# Minibinder mutations at an HsdR N-terminal domain

The target was a type I restriction enzyme HsdR N-terminal domain-containing protein from Bacteroidota.

Target sequence: MQKLQLPEYSFRIRKRDAGDLIFDEFRHRWVALTPEEWVRQHFLKYLSDEKKCPPSLMAVEKKVEINELQQRFDLLVYDRSGNPLMVAEFKAPHISVTQAVFDQALRYNSVLRAPYFLISNGFNHFICRIDYLNRLTSYLREIPSFDDMVAWATPE

Starting binder sequence: EIDLSLLSDEEKEELANKFMFPVMEAAKEIGGTWEFSWDQMIQAGSKIKSMSDEEAVEYVKKKYGR

Predicted structure:
């Protein structure tokens, strides 16, 4: 598989004639190894290992009913109180991140109202922070740690 | 500039969303953390909504880059 702009991790991969599988440690099952899944699996490890997001608070491919319609999020990270903290969307490495990609992903967060929004194709990582109270949006250079995200989203 | 009081919440959101990709791309190229009020994002969105992605990025870099 292609090397990404993320740390290298060891994965459990099962090779098959019908297509390779990768073990998802967060969903606890084997899933199809696609280019997008390769990006997703790297980001799951990155967020848990480097940004210290608790795995139990990381919901992969979460379905949420909003206004009687099901919305599917590639990744939804919760804070320890069960509130949405970050929504993430992952694309295969060969897909350029464009305005159209942003339009699709941002529509899902407009209802969920998570304070952090991430989109990545494994090479370009885009992260913003949304202040719903003051109606401000900040476009960040780096993904914050879990503790930093929680501290900003829930000031004392 | 457009009169924001004439827009529905849905129209405001749609315009603000048009600003997201160009500003993230510009900030990635220039660096730093960029912050905007939603009113600023809506106004910028209305200006760039008819531009290509490339034109929008160059507009944002020129107007907000330093």
């Amino acid at each position: 598989m292609q090397k990404l702009q993320l740390p290298e991790y060891s994965f459990r991969i099962r090779k098959r004639d019908a297509g390779d599988l990768i073990f998802d440690e967060f969903r606890h099952r084997w899933v199809a190894l696609t280019p997008e899944e390769w990006v997703r699996q790297h980001f799951l490890k990155y967020l848990s290992d480097e940004k210290k997001c608790p795995p139990s608070l990381m919901a992969v491919e979460k379905k949420v009913e909003i206004n009687e319609l099901q919305q599917r999020f590639d990744l939804l990270v919760y804070d320890r109180s069960g509130n949405p903290l970050m929504v993430a969307e992952f694309k295969a490495p060969h897909i350029s991140v464009t305005q159209a990609v942003f339009d699709q992903a941002l529509r899902y967060n407009s209802v969920l109202r998570a304070p952090y929004f991430l989109i990545s194709n494994g090479f370009n990582h885009f992260i913003c922070r949304i202040d719903y109270l003051n109606r401000l949006t900040s476009y960040l250079r780096e993904i914050p740690s879990f503790d930093d995200m929680v501290a900003w989203a829930t000031p004392e | 500039e457009i009169d924001l009081s004439l827009l529905s919440d849905e129209e405001k959101e749609e315009l603000a969303n048009k600003f997201m990709f160009p500003v993230m791309e510009a900030a990635k190229e220039i660096g730093g953390t960029w912050e905007f009020s939603w009113d600023q994002m809506i106004q910028a969105g209305s200006k760039i909504k008819s531009m290509s992605d490339e034109e929008a990025v160059e507009y944002v870099k020129k107007k907000y880059g330093r």

Every structure and binding outcome described here came from computation, not experiment.

## Helix 1 and the paired strand

Against the starting binder, which was the first baseline, E13H, K28Q and F36H together lost on predicted binding. Binder H13 traded a hydrogen bond to target S110 for packing on I130 and Y132, and binder Q28 left target N124 for the H125 backbone. Binder H36 kept its backbone bond to target T137 but no longer packed on Y139, possibly reducing nonpolar burial.

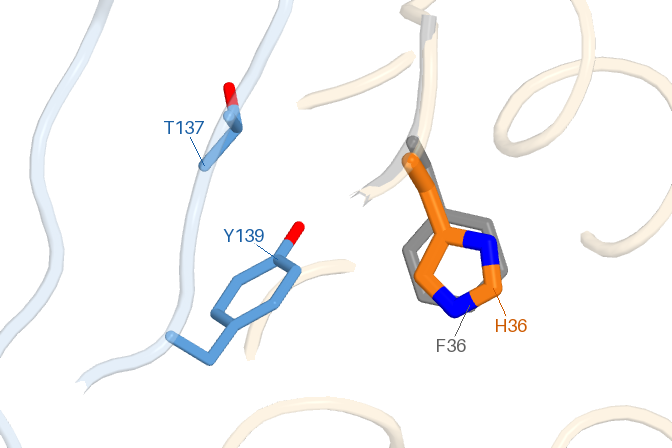
F36H beside target T137 and Y139, with the old side chain gray, the new one orange and target residues blue. The close-ups each come from a single predicted structure, whose polar contacts are dashed; the text follows the consensus of the predictions, so the two can differ.

The M24L, K28R and F36M variant was predicted to engage the target about as strongly as the baseline, which was retained. Binder L24 touched only target C128, giving up F102, F126 and Y139, and binder M36 also left Y139. The longer R28 of the binder reached that tyrosine, perhaps compensating.

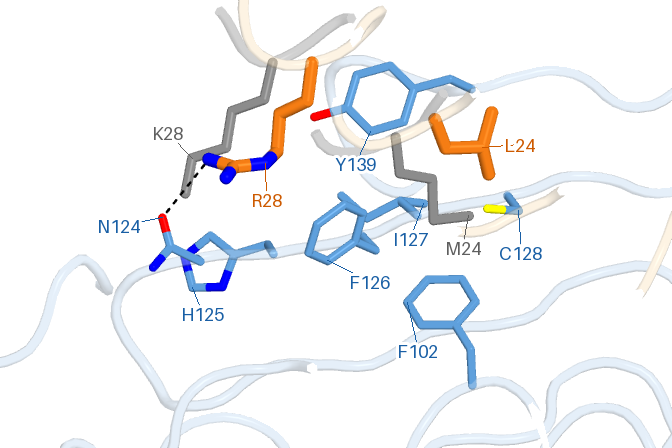
M24L and K28R with target F102, N124, F126, C128 and Y139.

With F21L, K28Y and S37P, predicted binding was essentially unaffected, and the baseline stood. Binder L21 lost target V97 and a backbone bond to Q99 but still packed on T98, Q99 and F102. Binder Y28 exchanged target N124 for Y139, while position 37 stayed peripheral.

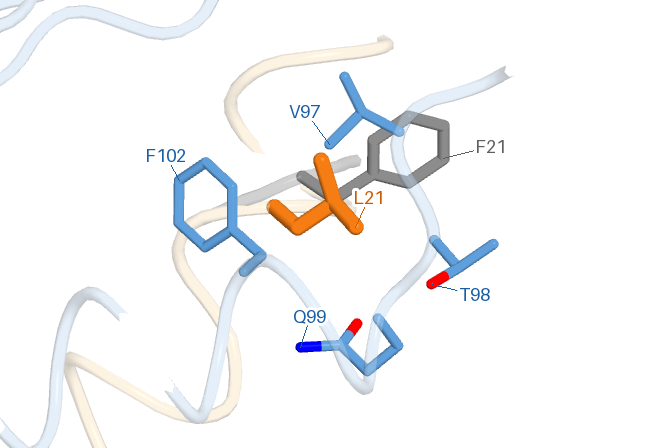
F21L with target V97, T98, Q99 and F102.

## The start of helix 2

K28Q with W38E was predicted to bind less well than the baseline. Binder W38 had packed on target I130, Y132, R135 and L136 and hydrogen-bonded to T137. Glutamate contacted only R135, and its new salt bridge probably could not replace the broad indole surface. Binder Q28 also lost target N124, so the cost may have been shared.

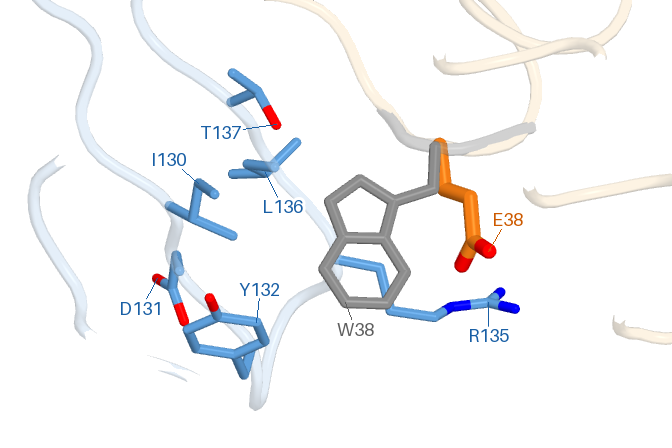
W38E with target I130, Y132, R135, L136 and T137.

The design carrying K18R, F21Q and W38E was predicted to engage the target far less strongly. No reliable pose emerged, so its contacts could not be read. Making both of the binder's aromatics F21 and W38 polar plausibly removed too much hydrophobic surface.

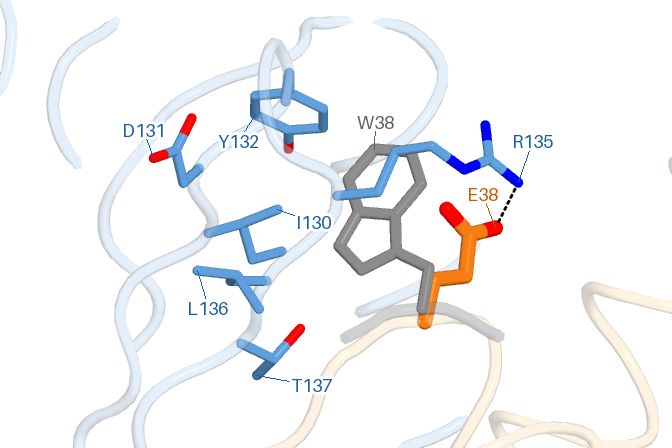
W38E with target I130, Y132, R135, L136 and T137.

## Contacts around target F102 and Y139

With F21L and F36K, predicted binding suffered greatly. Binder L21 reached target F126, but K36 did not pack on target Y139, and binder M20 and V23 lost that ring too. F21L had appeared in a tied design, casting suspicion on the lysine. Methionine at 36 had lost the same contact in a tie, so charge may have mattered more than the missing ring.

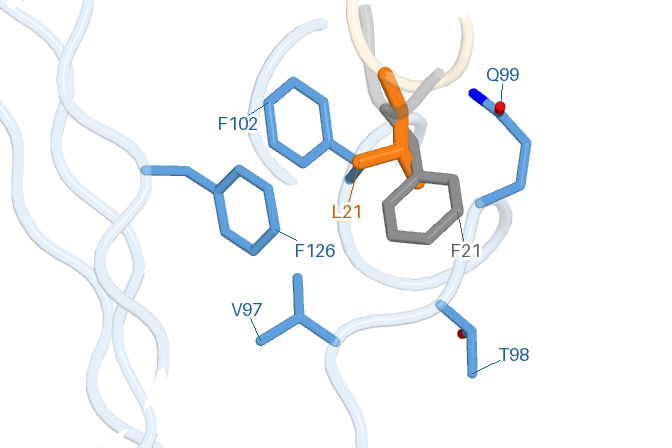
F21L with target V97, T98, Q99, F102 and F126.

N17V, K18Y and F36Y were predicted to lose to the baseline by a wide margin. Binder V17 lacked the asparagine's bond to target Q99, and Y18 bonded to Q99 but could not form the salt bridge to D103. Binder Y36 preserved the phenylalanine's contacts. Both lost interactions had also been absent from tied designs, so they did not explain so large a drop.

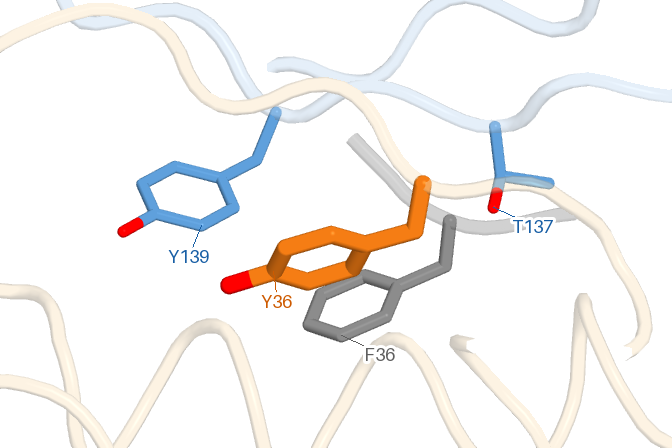
F36Y with target T137 and Y139.

The F21L and A27L variant was predicted to engage the target more strongly, and it became the baseline. Binder L21 packed on target T98, Q99, F102 and F126. Binder A27 had made no lasting contact, whereas leucine reached target Y139, although binder M20 and V23 left that ring. The added reach at 27 was a plausible source of the gain, but it was not tested alone. Binder D9 and E13 also formed salt bridges to target R135 and R113, as they had in several rejected designs.

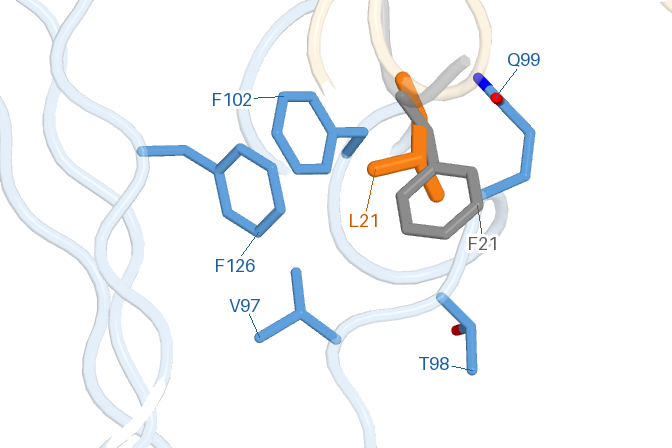
F21L with target V97, T98, Q99, F102 and F126.

## The loop and the helical contact faces

T33E and M41Q left predicted binding about the same and were not adopted. Binder E33 kept the threonine's contacts and added packing on target R141. Binder Q41 hydrogen-bonded to target T137 and Y139, where methionine had made no consistent contact in this baseline. Losses at binder E25 and K28 may have offset these additions.

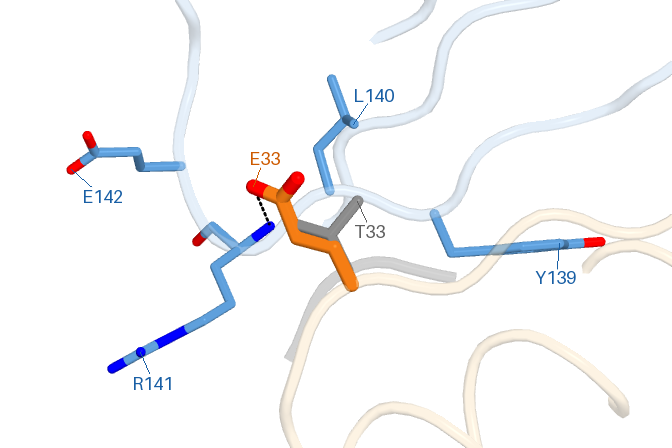
T33E with target Y139, L140, R141 and E142.

Against the baseline, D9E, K18R and L21A lost heavily on computed binding, and the pose shifted. Binder E9 no longer paired with target R135, and R18 moved from target Q99 to F102. Binder A21 lost target Q99 and F126, probably being too small to fill the space.

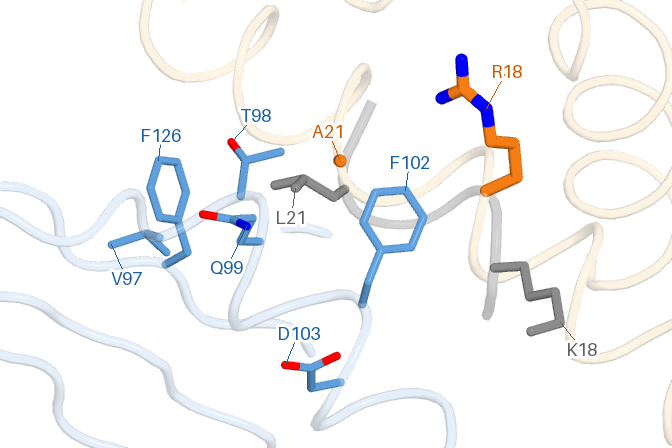
L21A and K18R with target T98, Q99, F102, D103 and F126.

The L21V and M24L variant was expected to bind less strongly than the baseline. The shorter V21 of the binder gained target V97 and a backbone bond to Q99 but lost F126. Binder L24 kept the methionine's partners, target F126, C128 and Y139. A poorer fit of the branched side chains was possible, though the contacts alone did not establish it.

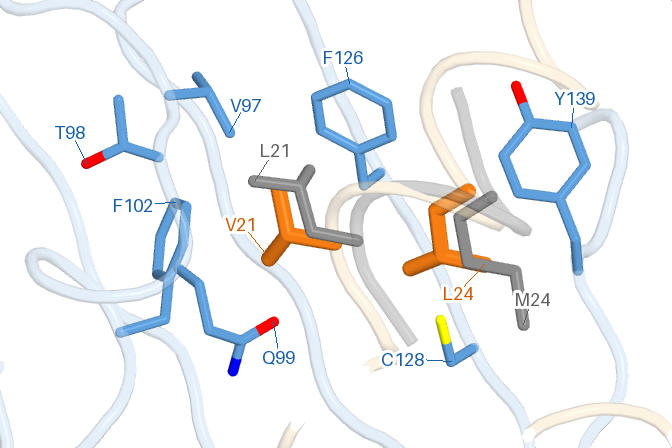
L21V and M24L with target V97, Q99, F102, F126, C128 and Y139.

With N17A, L21F and S37Q, predicted binding fell sharply. Binder A17 only grazed target L106, and F21 exchanged target F126 for V97. Binder Q37 gained target L136. Lost packing at 17 and 21 may have contributed, but the starting binder had accommodated F21, and no single cause was isolated.

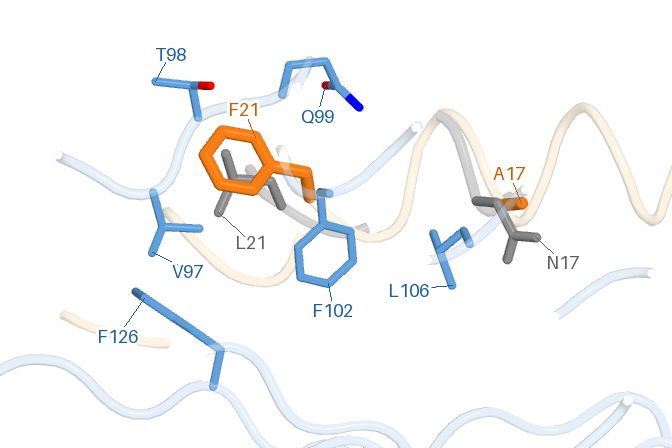
L21F and N17A with target V97, Q99, F102, L106 and F126.

L21Y, M24F and W38E lost on modelled binding by a large margin. Binder F24 added target F102 and I127 to its partners, while Y21 lost target F126. Binder E38 again touched only target R135, and the salt bridges from binder D9 and E13 disappeared. These losses could have masked any benefit at 24.

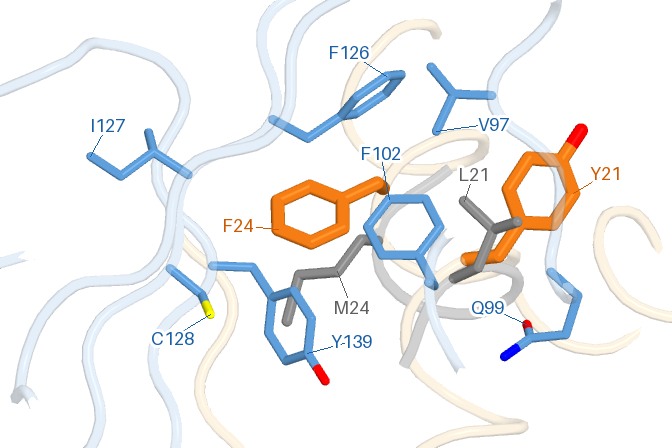
M24F and L21Y with target V97, F102, F126, I127, C128 and Y139.

The M24F, E25L and M41Q variant was predicted to engage the target more strongly than the baseline and replaced it. Binder F24 spanned target F102, F126, I127, C128 and Y139, a largely nonpolar patch suited to an aromatic ring. Binder L25 put a hydrophobic side chain against target F126 in place of a charged one. Binder Q41 bonded to target T137 and Y139, and binder M20 and V23 regained Y139. Since M41Q had earlier featured in a tie, the helix 1 mutations seemed the likelier contributors.

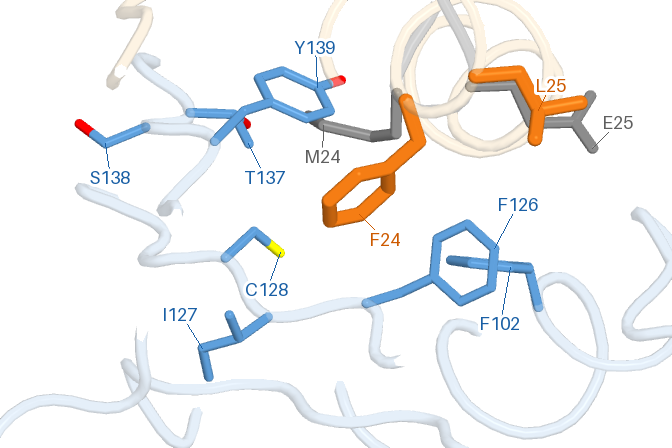
M24F and E25L with target F102, F126, I127, C128 and Y139.

## The strand and flanking contacts

With E13Q and W34D, predicted binding suffered greatly. The neutral Q13 of the binder lost the salt bridge to target R113, while D34 kept the backbone bond to target Y139. Replacing tryptophan with a poor strand former may have destabilized the binder, an effect that interface contacts would not reveal.

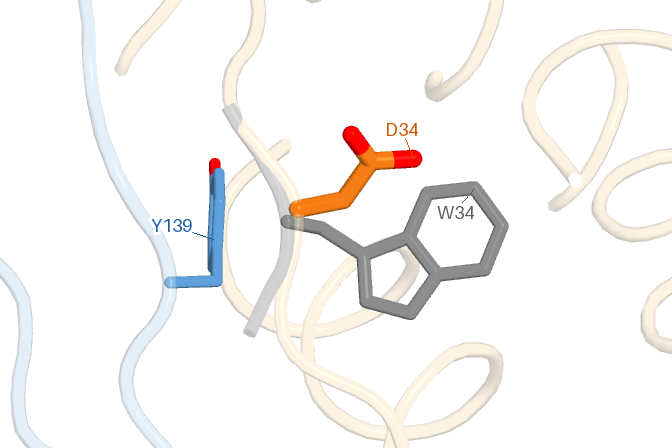
W34D with target Y139.

K18L, L25R and W38I fell far behind the baseline in predicted binding. Binder L18 lost its bonds to target Q99 and D103, and R25 left target F126. Binder I38 retained only target R135, suggesting that a smaller hydrophobic residue could not cover the tryptophan's site.

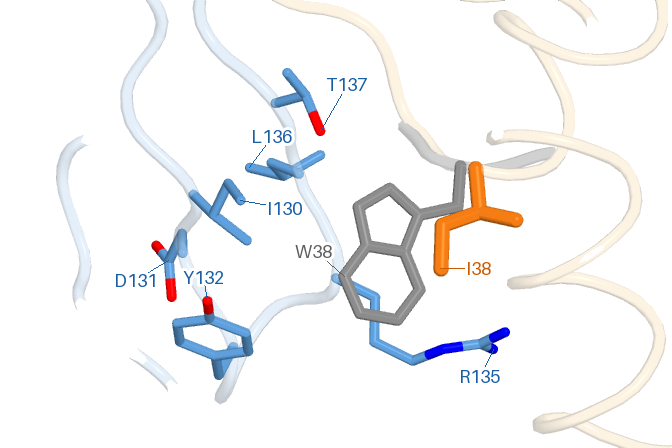
W38I with target I130, Y132, R135, L136 and T137.

The E13L, T33I and W38S variant was expected to engage the target less strongly than the baseline. Binder L13 traded the salt bridge with target R113 for packing on Y132, and position 33 remained marginal. Binder S38 kept only the backbone bond to target R135, and the lost packing probably contributed to the decline.

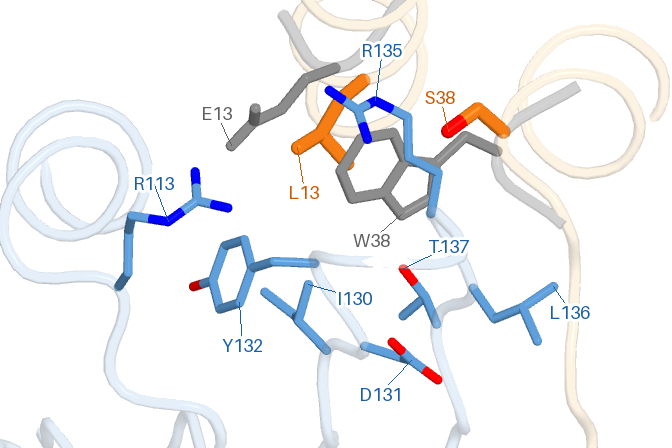
W38S and E13L with target R113, I130, Y132, R135, L136 and T137.

## The final interface

The best design carried F21L, M24F, E25L, A27L and M41Q. Its predicted binding was far better than that of the starting binder, and its interface was modelled with confidence.

Final binder sequence: EIDLSLLSDEEKEELANKFMLPVFLALKEIGGTWEFSWDQQIQAGSKIKSMSDEEAVEYVKKKYGR

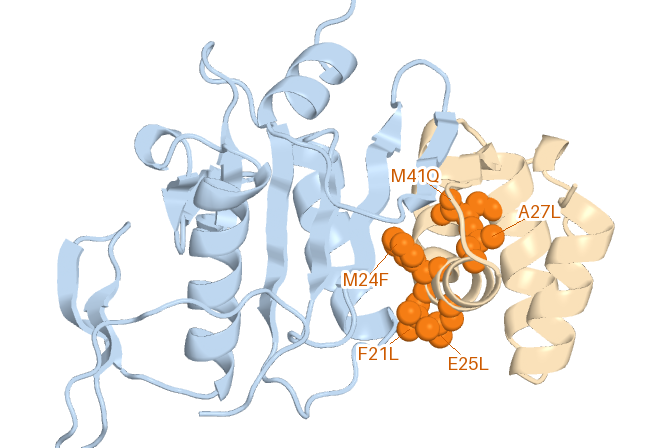
The final complex, with the target pale blue, the binder pale orange and side chains that differ from the start as orange spheres.

The predictions favored hydrophobic coverage of target F102, F126, C128 and Y139 by binder helix 1. Leucine at 21 and phenylalanine at 24 formed the center, supported by M20, V23, L25 and L27. Binder W34 and F36 paired through their backbones with target Y139 and T137, and W38 covered target Y132, R135 and L136. Around this core, the favored design paired binder D9 and E13 with target R135 and R113, binder N17 and K18 with target Q99 and D103, and binder Q41 with target T137 and Y139.

Every design that replaced binder W38 was predicted to bind less well. The predictions also argued against small or polar residues at 21, lysine at 36, aspartate at 34, and removing the charge at 13 or 18. Because mutations were always made in groups, these preferences remained inferences about individual positions.